Researcher: The target is large ribosomal subunit protein bL33m, from Neoptera.

Target sequence: MFLTNVLLKKAKSKMIMVLMESVVSGHQCMKIRERLADKLEFIRFDPYIQQDSLYKERKKIRSIKSS

Starting minibinder: SNDEDDEGFSPEDRRNIRNGARLGIIQARELRRRLRRSGIRSREARRLLREARRKIRELRRLLRRGASALAIARVMNELIDIMGRIYSLLKAAQ

Backbone model:
């Protein structure tokens, strides 16, 4: 019922933690990005197959508050 | 583990991260062995061997004490970067 502008402003943190997943092996790793930035996509060493593979965002884990 | 550190990680996510770290330790030890046997003796190779050993020890400690998925994921990210650099050195020497 009651929400203050202060609480709404704190809910707009700049950074989020996302879970990344290899499209080849399913290996998961964690990355941090700006909340409003485009979803991450990158090539990175994949330890499950011991070679580079494509990683895409699977889900947001949580917001990260800046101090 | 700290429950706040695991916020947003499902039980499946936590399991996958822990299992990935266990496999990562095995793979990192193999990459270290390959680099030691490669004949590459550069400062970079020596540094990567030390850093990988340190991260392997840290991951083992975190796993033994039941550390949070967040703590494990952070160290695993660092180890993956080291493994990629070792892999690149080995690949360049082929």
């Amino acid at each position: 019922m009651f929400l203050t502008n202060v609480l709404l402003k704190k809910a707009k943190s700049k950074m989020i933690m996302v879970l990344m997943e290899s499209v080849v092996s399913g290996h998961q790793c964690m990355k941090i990005r700006e909340r409003l930035a485009d979803k991450l996509e990158f090539i990175r060493f994949d330890p499950y197959i011991q070679q580079d593979s494509l990683y895409k965002e699977r889900k947001k884990i949580r917001s990260i508050k800046s101090s | 583990s700290n429950d706040e550190d695991d916020e947003g990680f499902s039980p499946e996510d936590r399991r996958n991260i822990r299992n990935g770290a266990r496999l990562g330790i095995i793979q990192a030890r193999e990459l270290r062995r390959r680099l030691r046997r490669s004949g590459i003796r550069s400062r970079e190779a020596r540094r990567l061997l030390r850093e990988a050993r340190r991260k392997i020890r840290e991951l083992r400690r975190l796993l033994r004490r039941g550390a949070s998925a967040l703590a494990i994921a952070r160290v695993m990210n660092e180890l993956i970067d080291i493994m990629g650099r070792i892999y690149s050195l080995l690949k360049a020497a082929q």

Modeller: Every structure and outcome here is computed by prediction, and none is measured.

Researcher: Evaluate a binder with glycine in place of Asp5, phenylalanine in place of Leu31 and tryptophan in place of Met76.

Modeller: Predicted affinity decreases, so the starting design remains the current lead. Phe31 keeps the target's Phe45 and adds Gln50, but Gly5 loses a backbone hydrogen bond to the target's Arg62, and Trp76 finds no lasting partner. Glycine's flexibility may loosen the first helix, though no substitution is tested alone.

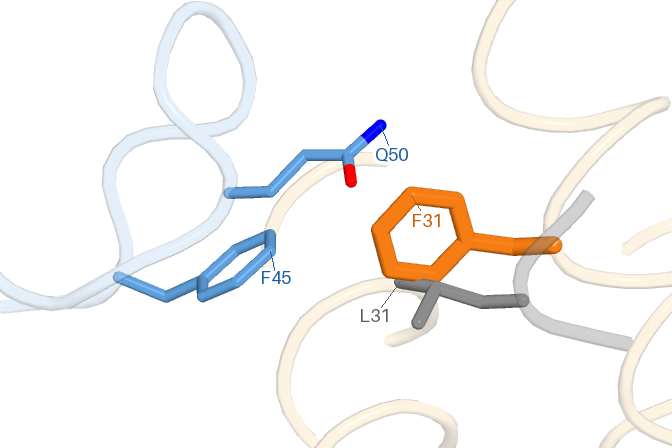
Phenylalanine (orange) in place of the binder's Leu31 (gray), with the target's Phe45 and Gln50 (blue). Dashes in these pictures mark polar contacts in a single prediction; the text counts only contacts that most of the models share.

Researcher: Will leucine in place of Glu7, with methionine in place of Leu70, bind worse?

Modeller: Yes, far worse in the prediction. Position 7 stays marginal. The longer Met70 reaches beyond the target's Met17 to Met30 and Arg62, while the binder's Phe9 loses Met17. Perhaps they compete for space.

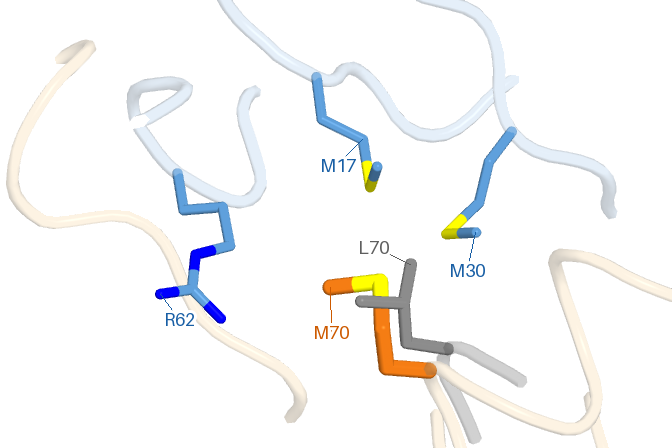
Methionine in place of Leu70, with the target's Met17, Met30 and Arg62.

Researcher: I'm curious whether aspartate in place of Asn77 holds the target more firmly.

Modeller: Yes, it is predicted to, and it becomes the current lead. In the binder's fourth helix, Asn77 hydrogen-bonds to the target's Arg44 and the backbone of Met30. Aspartate gives up the Met30 bond but forms salt bridges with the target's Lys31 and Arg44. Negative charge at nearly the same size appears to suit this basic patch.

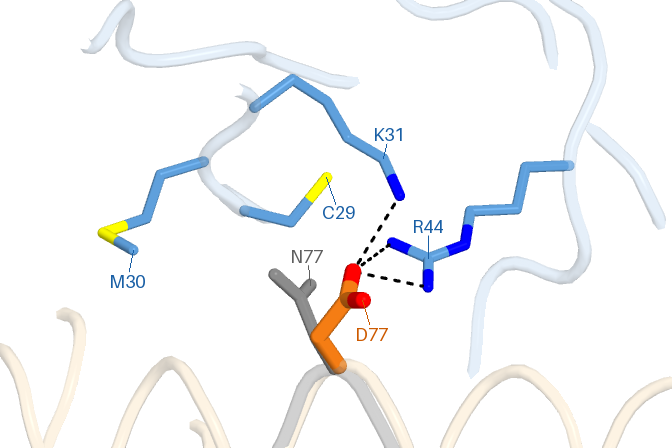
Aspartate in place of Asn77, with the target's Met30, Lys31 and Arg44.

Researcher: Does tyrosine in place of Glu4 tend to improve or spoil binding?

Modeller: It seems to do neither in the prediction, so Glu4 stays. Both side chains only graze the target's Arg62, suggesting that this first-helix position contributes little.

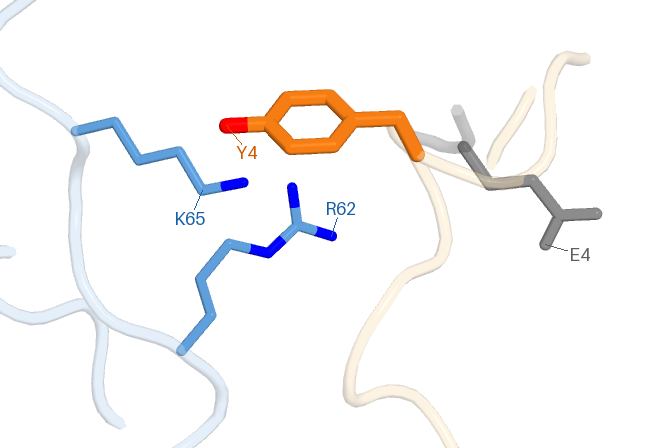
Tyrosine in place of Glu4, with the target's Arg62 and Lys65.

Researcher: Evaluate the effect of tyrosine in place of Asp77.

Modeller: Predicted affinity drops sharply. The binder can no longer be placed reliably, so there are no new contacts to interpret. A bulky neutral ring cannot reproduce the salt bridges to the target's Lys31 and Arg44, and may not fit.

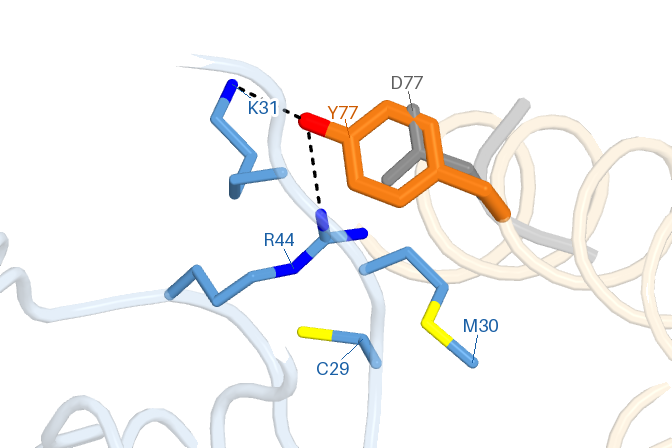
Tyrosine in place of Asp77, with the target's Met30, Lys31 and Arg44.

Researcher: Is a candidate with histidine in place of Phe9, phenylalanine in place of Leu31 and valine in place of Ala73 going to bind worse?

Modeller: Yes, it is predicted to be much worse. From a binder loop, Phe9 nestles against the target's Met17, Met30 and Ile61. The more polar histidine leaves that hydrophobic patch and merely brushes Arg62, while the binder's Asp5 and Glu7 lose their backbone bonds to that arginine. Phe31 and Val73 both add contacts, so I suspect the loop.

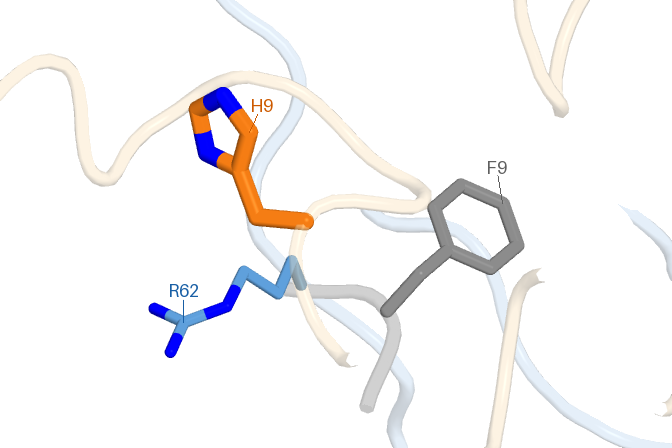
Histidine in place of Phe9, with the target's Arg62 and the old binder overlaid on the new pose.

Researcher: Is the target held more firmly with leucine in place of Glu30, lysine in place of Met83 and phenylalanine in place of Tyr87?

Modeller: No, far less firmly, as modelled. Position 30 makes no lasting contact either way, and Phe87 keeps the target's Phe45, but Lys83 hardly reaches that ring, which methionine lay against. The binder shifts, and its Leu23 and Gln27 lose the target's Tyr48 and Gln50 respectively. A charge beside Phe45 is a plausible cause.

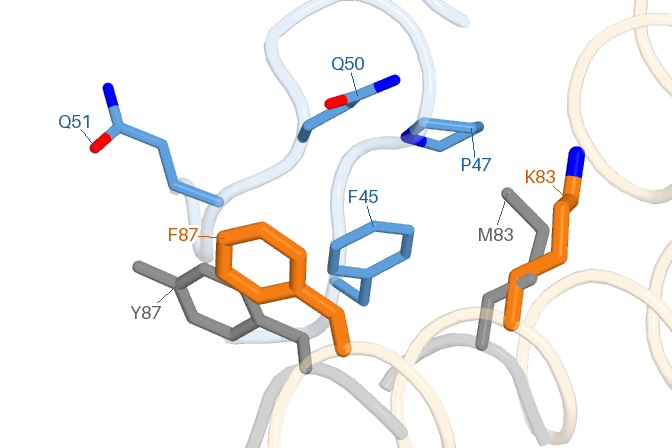
Phenylalanine in place of Tyr87 and lysine in place of Met83, with the target's Phe45, Pro47, Gln50 and Gln51.

Researcher: Tell me whether glutamate in place of Asp5, with valine in place of Ile80, improves or spoils binding.

Modeller: The pair improves predicted binding and joins the current lead. Glu5 retains the backbone bond to the target's Arg62, and the smaller Val80 still meets its Arg44, Phe45 and Pro47. The binder's Asp77 even loses its backbone bond to Arg44, so the contacts don't explain the gain.

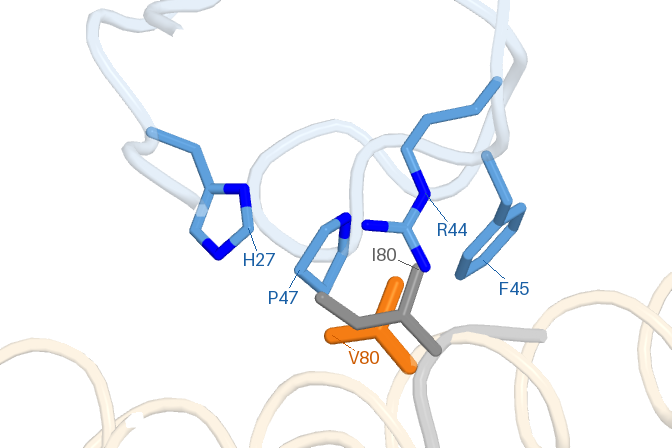
Valine in place of Ile80, with the target's Arg44, Phe45 and Pro47.

Researcher: Evaluate aspartate in place of Glu7 together with isoleucine in place of Arg34.

Modeller: Computed affinity falls steeply. Asp7 preserves the loop's charge but loses the backbone bond to the target's Arg62. In the second helix, isoleucine cannot make Arg34's hydrogen bond to the target's Gln50. Either loss could matter.

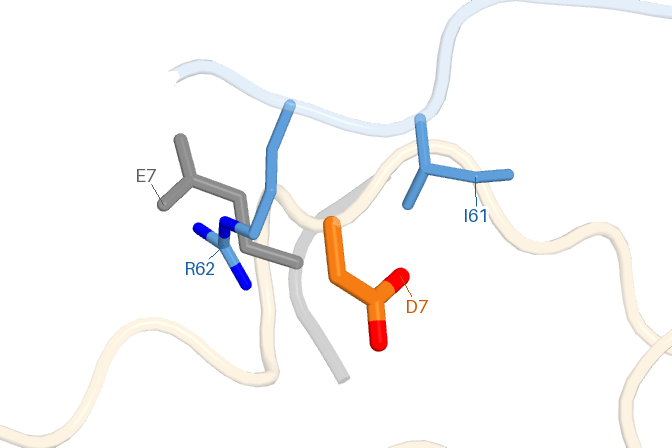
Aspartate in place of Glu7, with the target's Ile61 and Arg62.

Researcher: Will valine in place of Leu23, alanine in place of Gln27 and tryptophan in place of Tyr87 make binding worse?

Modeller: No, it is predicted to be better, and all three enter the current lead. Val23 keeps the target's Tyr48 and adds Pro47, while Ala27 trades a hydrogen bond with Gln50 for close contact with Pro47 and Gln50. Trp87 keeps the target's Phe45 and reaches Gln51 and Asp52 instead of Gln50. The binder's Met76 also settles against Pro47, and its Asp77 regains the backbone bond, though Arg34 loses its bond to Gln50. Smaller second-helix residues may allow a closer fit, but the credit cannot be divided.

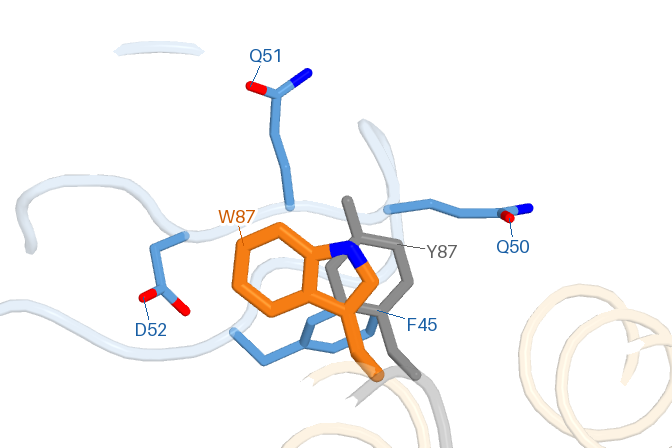
Tryptophan in place of Tyr87, with the target's Phe45, Gln50, Gln51 and Asp52.

Researcher: I wonder whether alanine in place of Glu4, serine in place of Asn16 and proline in place of Met76 give a firmer hold.

Modeller: No, the expected hold is much weaker. Position 4 remains peripheral, and Ser16 hydrogen-bonds to the target's Gln28, which asparagine rested against. Pro76 loses the target's Pro47. Proline also lacks the backbone hydrogen a helix needs, so it may distort the helix carrying Asp77.

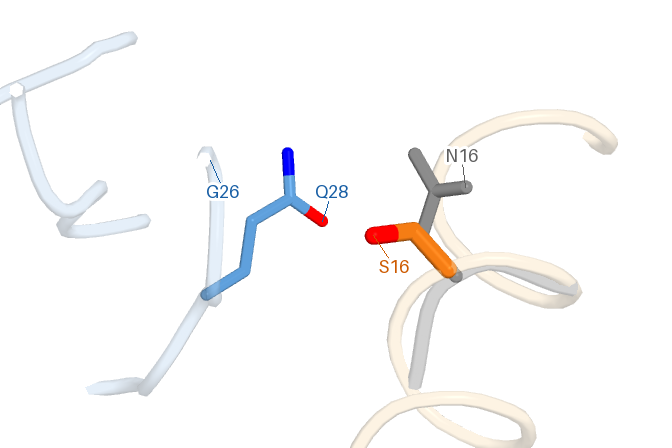
Serine in place of Asn16, with the target's Gly26 and Gln28.

Researcher: Do tyrosine in place of Gly24 and glutamate in place of Asp77 help or harm?

Modeller: They harm predicted binding greatly. Tyr24 adds contacts with the target's His27 and Pro47, and Glu77 keeps the salt bridges, though not the backbone bond. Yet the binder's Ala27, Leu70 and Met76 lose the target's Gln50, Met30 and Pro47 respectively. Extra bulk at either position may prop the surfaces apart.

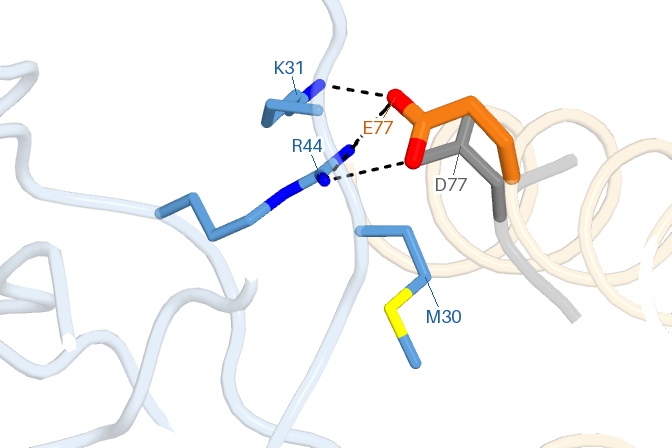
Glutamate in place of Asp77, with the target's Met30, Lys31 and Arg44.

Researcher: Evaluate tryptophan in place of Gly8, isoleucine in place of Val80 and phenylalanine in place of Trp87.

Modeller: Predicted affinity decreases. Trp8 leans on the target's Arg62, but the binder's Glu5 and Glu7 lose their backbone bonds to it, perhaps because the loop needs glycine's flexibility. Ile80 touches the same residues as valine, while the smaller ring of Phe87 no longer reaches the target's Asp52.

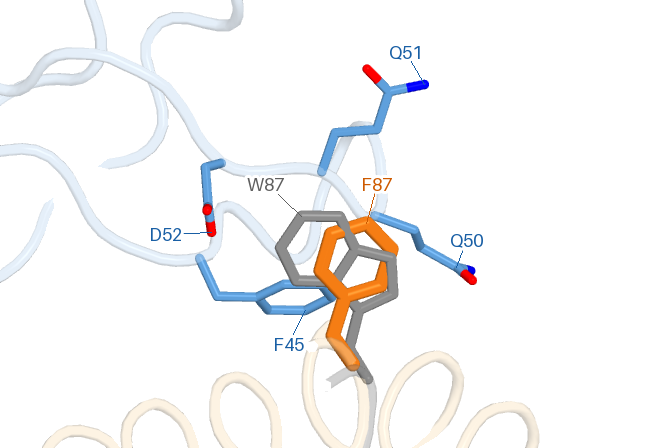
Phenylalanine in place of Trp87, with the target's Phe45, Gln51 and Asp52.

Researcher: Is the variant with leucine in place of Phe9 and glutamine in place of Ser10 going to bind worse?

Modeller: No, about equally in the prediction, and the current lead stands. Leu9 loses the target's Met17 but keeps Met30 and Ile61, while position 10 still only skims Lys59. Set beside the histidine candidate, this suggests that hydrophobicity matters more at position 9 than a ring does.

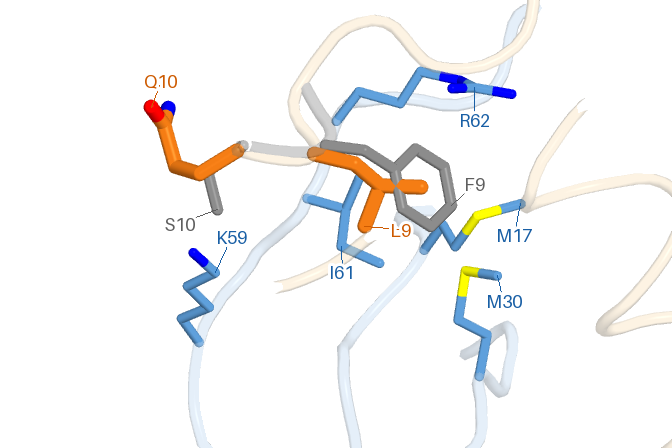
Leucine in place of Phe9 and glutamine in place of Ser10, with the target's Met17, Met30, Lys59 and Ile61.

Researcher: Does tryptophan in place of both Asp6 and Gly84 leave the target bound more firmly?

Modeller: No, far less firmly by prediction. Both positions were marginal. Now Trp6 spreads over the target's Ile16 and Lys60 through Ser63, and Trp84 meets its Arg44 and Phe45. But the binder's loop rearranges, gaining backbone bonds to the target's Lys59 and Lys60 while losing those to Arg62, and Phe9 leaves Met17. The large rings seem to displace a better arrangement.

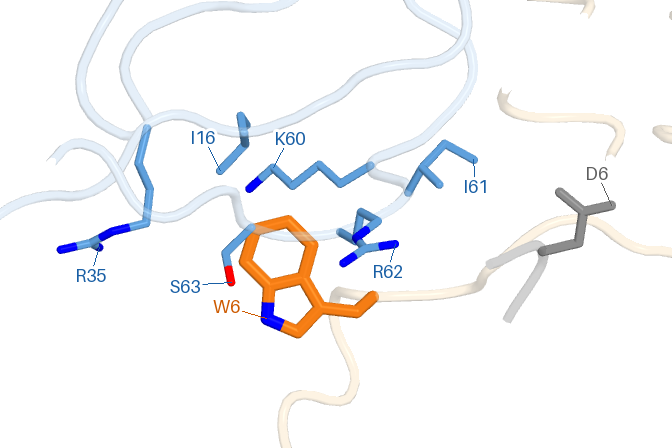
Tryptophan in place of Asp6, with the target's Ile16 and Lys60 through Ser63, and the old binder overlaid on the new pose.

Researcher: Do asparagine in place of Asp13, leucine in place of Ala73 and valine in place of Met76 improve or spoil binding?

Modeller: They spoil predicted binding badly. Neutral Asn13 turns a salt bridge with the target's Lys59 into a hydrogen bond, and the shorter Val76 loses its Pro47. Leu73 adds the target's Cys29, but the binder's Leu70 loses Met30 and its Phe9 loses Met17. Lost charge, lost reach and crowding could all contribute.

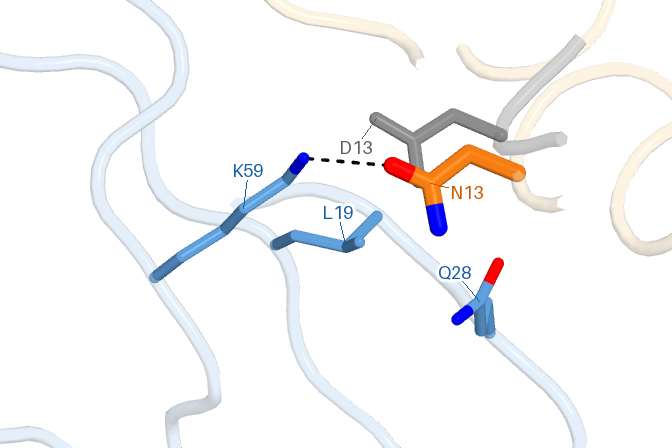
Asparagine in place of Asp13, with the target's Leu19, Gln28 and Lys59.

Researcher: Evaluate the effect of tyrosine in place of Asn19.

Modeller: There is no discernible effect on predicted affinity, so Asn19 stays. The new ring rests against the target's Tyr48, which asparagine scarcely reached, but the binder's Met76 loses the target's Pro47. The gain and loss may cancel.

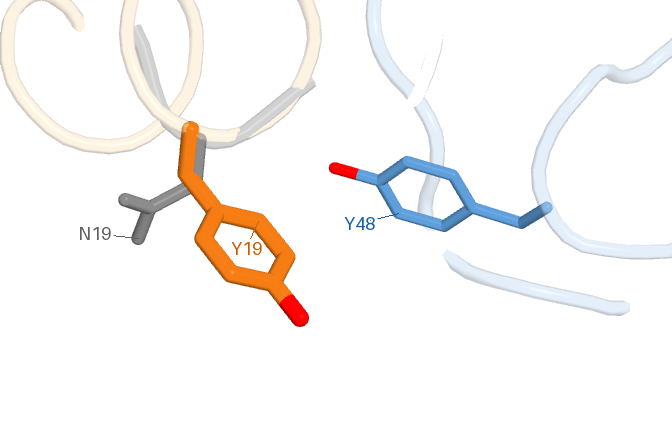
Tyrosine in place of Asn19, with the target's Tyr48.

Researcher: Will leucine in place of Asn16 bind worse?

Modeller: No, about equally as computed, so Asn16 stays. Both residues lie against the target's Gln28, which apparently accepts a polar or hydrophobic neighbour of this size.

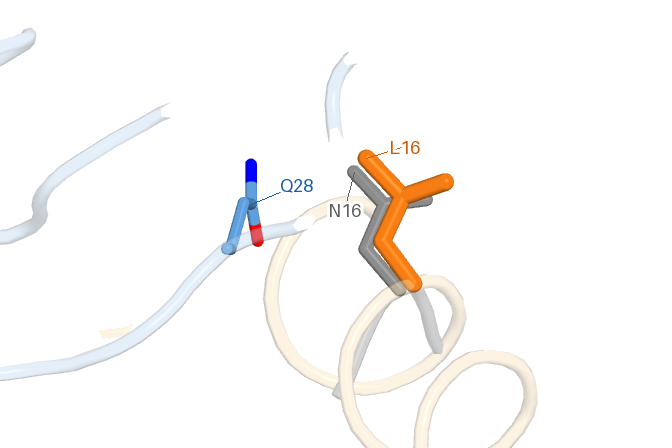
Leucine in place of Asn16, with the target's Gln28.

Researcher: Which design is best overall?

Modeller: The current lead, which carries Glu5, Val23, Ala27, Asp77, Val80 and Trp87. It is predicted to bind far better than the start, with a confidently modelled interface.

Final sequence: SNDEEDEGFSPEDRRNIRNGARVGIIAARELRRRLRRSGIRSREARRLLREARRKIRELRRLLRRGASALAIARVMDELVDIMGRIWSLLKAAQ

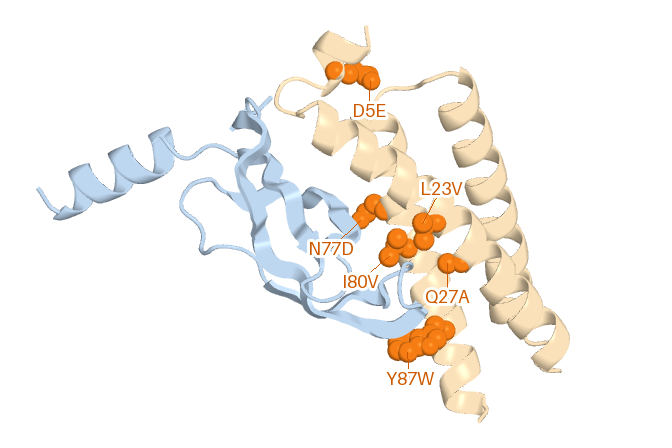
The final complex, with the target pale blue, the binder pale orange and the side chains that differ from the start as orange spheres.

Researcher: What does this target want from a binder?

Modeller: The predictions favor acidic side chains opposite its basic ones: the binder's Asp77 at the target's Lys31 and Arg44, Asp81 at Arg44, and Asp13 at Lys59. Aspartate at 77 is the only gain traced to a single substitution.

They also favor hydrophobic cover on two patches. The target's Met17, Met30 and Ile61 take phenylalanine or leucine at binder position 9, supported by Leu70 and Ala73. The target's stretch from Phe45 to Asp52 takes small residues at binder positions 23, 27 and 80, alongside Leu31, Met76, Met83 and a broad ring at 87. The backbones of the binder's Glu5 and Glu7 hold the target's Arg62, while binder positions 4, 16 and 19 tolerate some change.

The predictions argue against tyrosine at binder position 77. Less certainly, since these come with other substitutions, they discourage histidine at 9, lysine at 83, proline at 76 and bulky residues at 6, 8, 24, 73 or 84. Added contacts repeatedly fail to help when established ones are lost.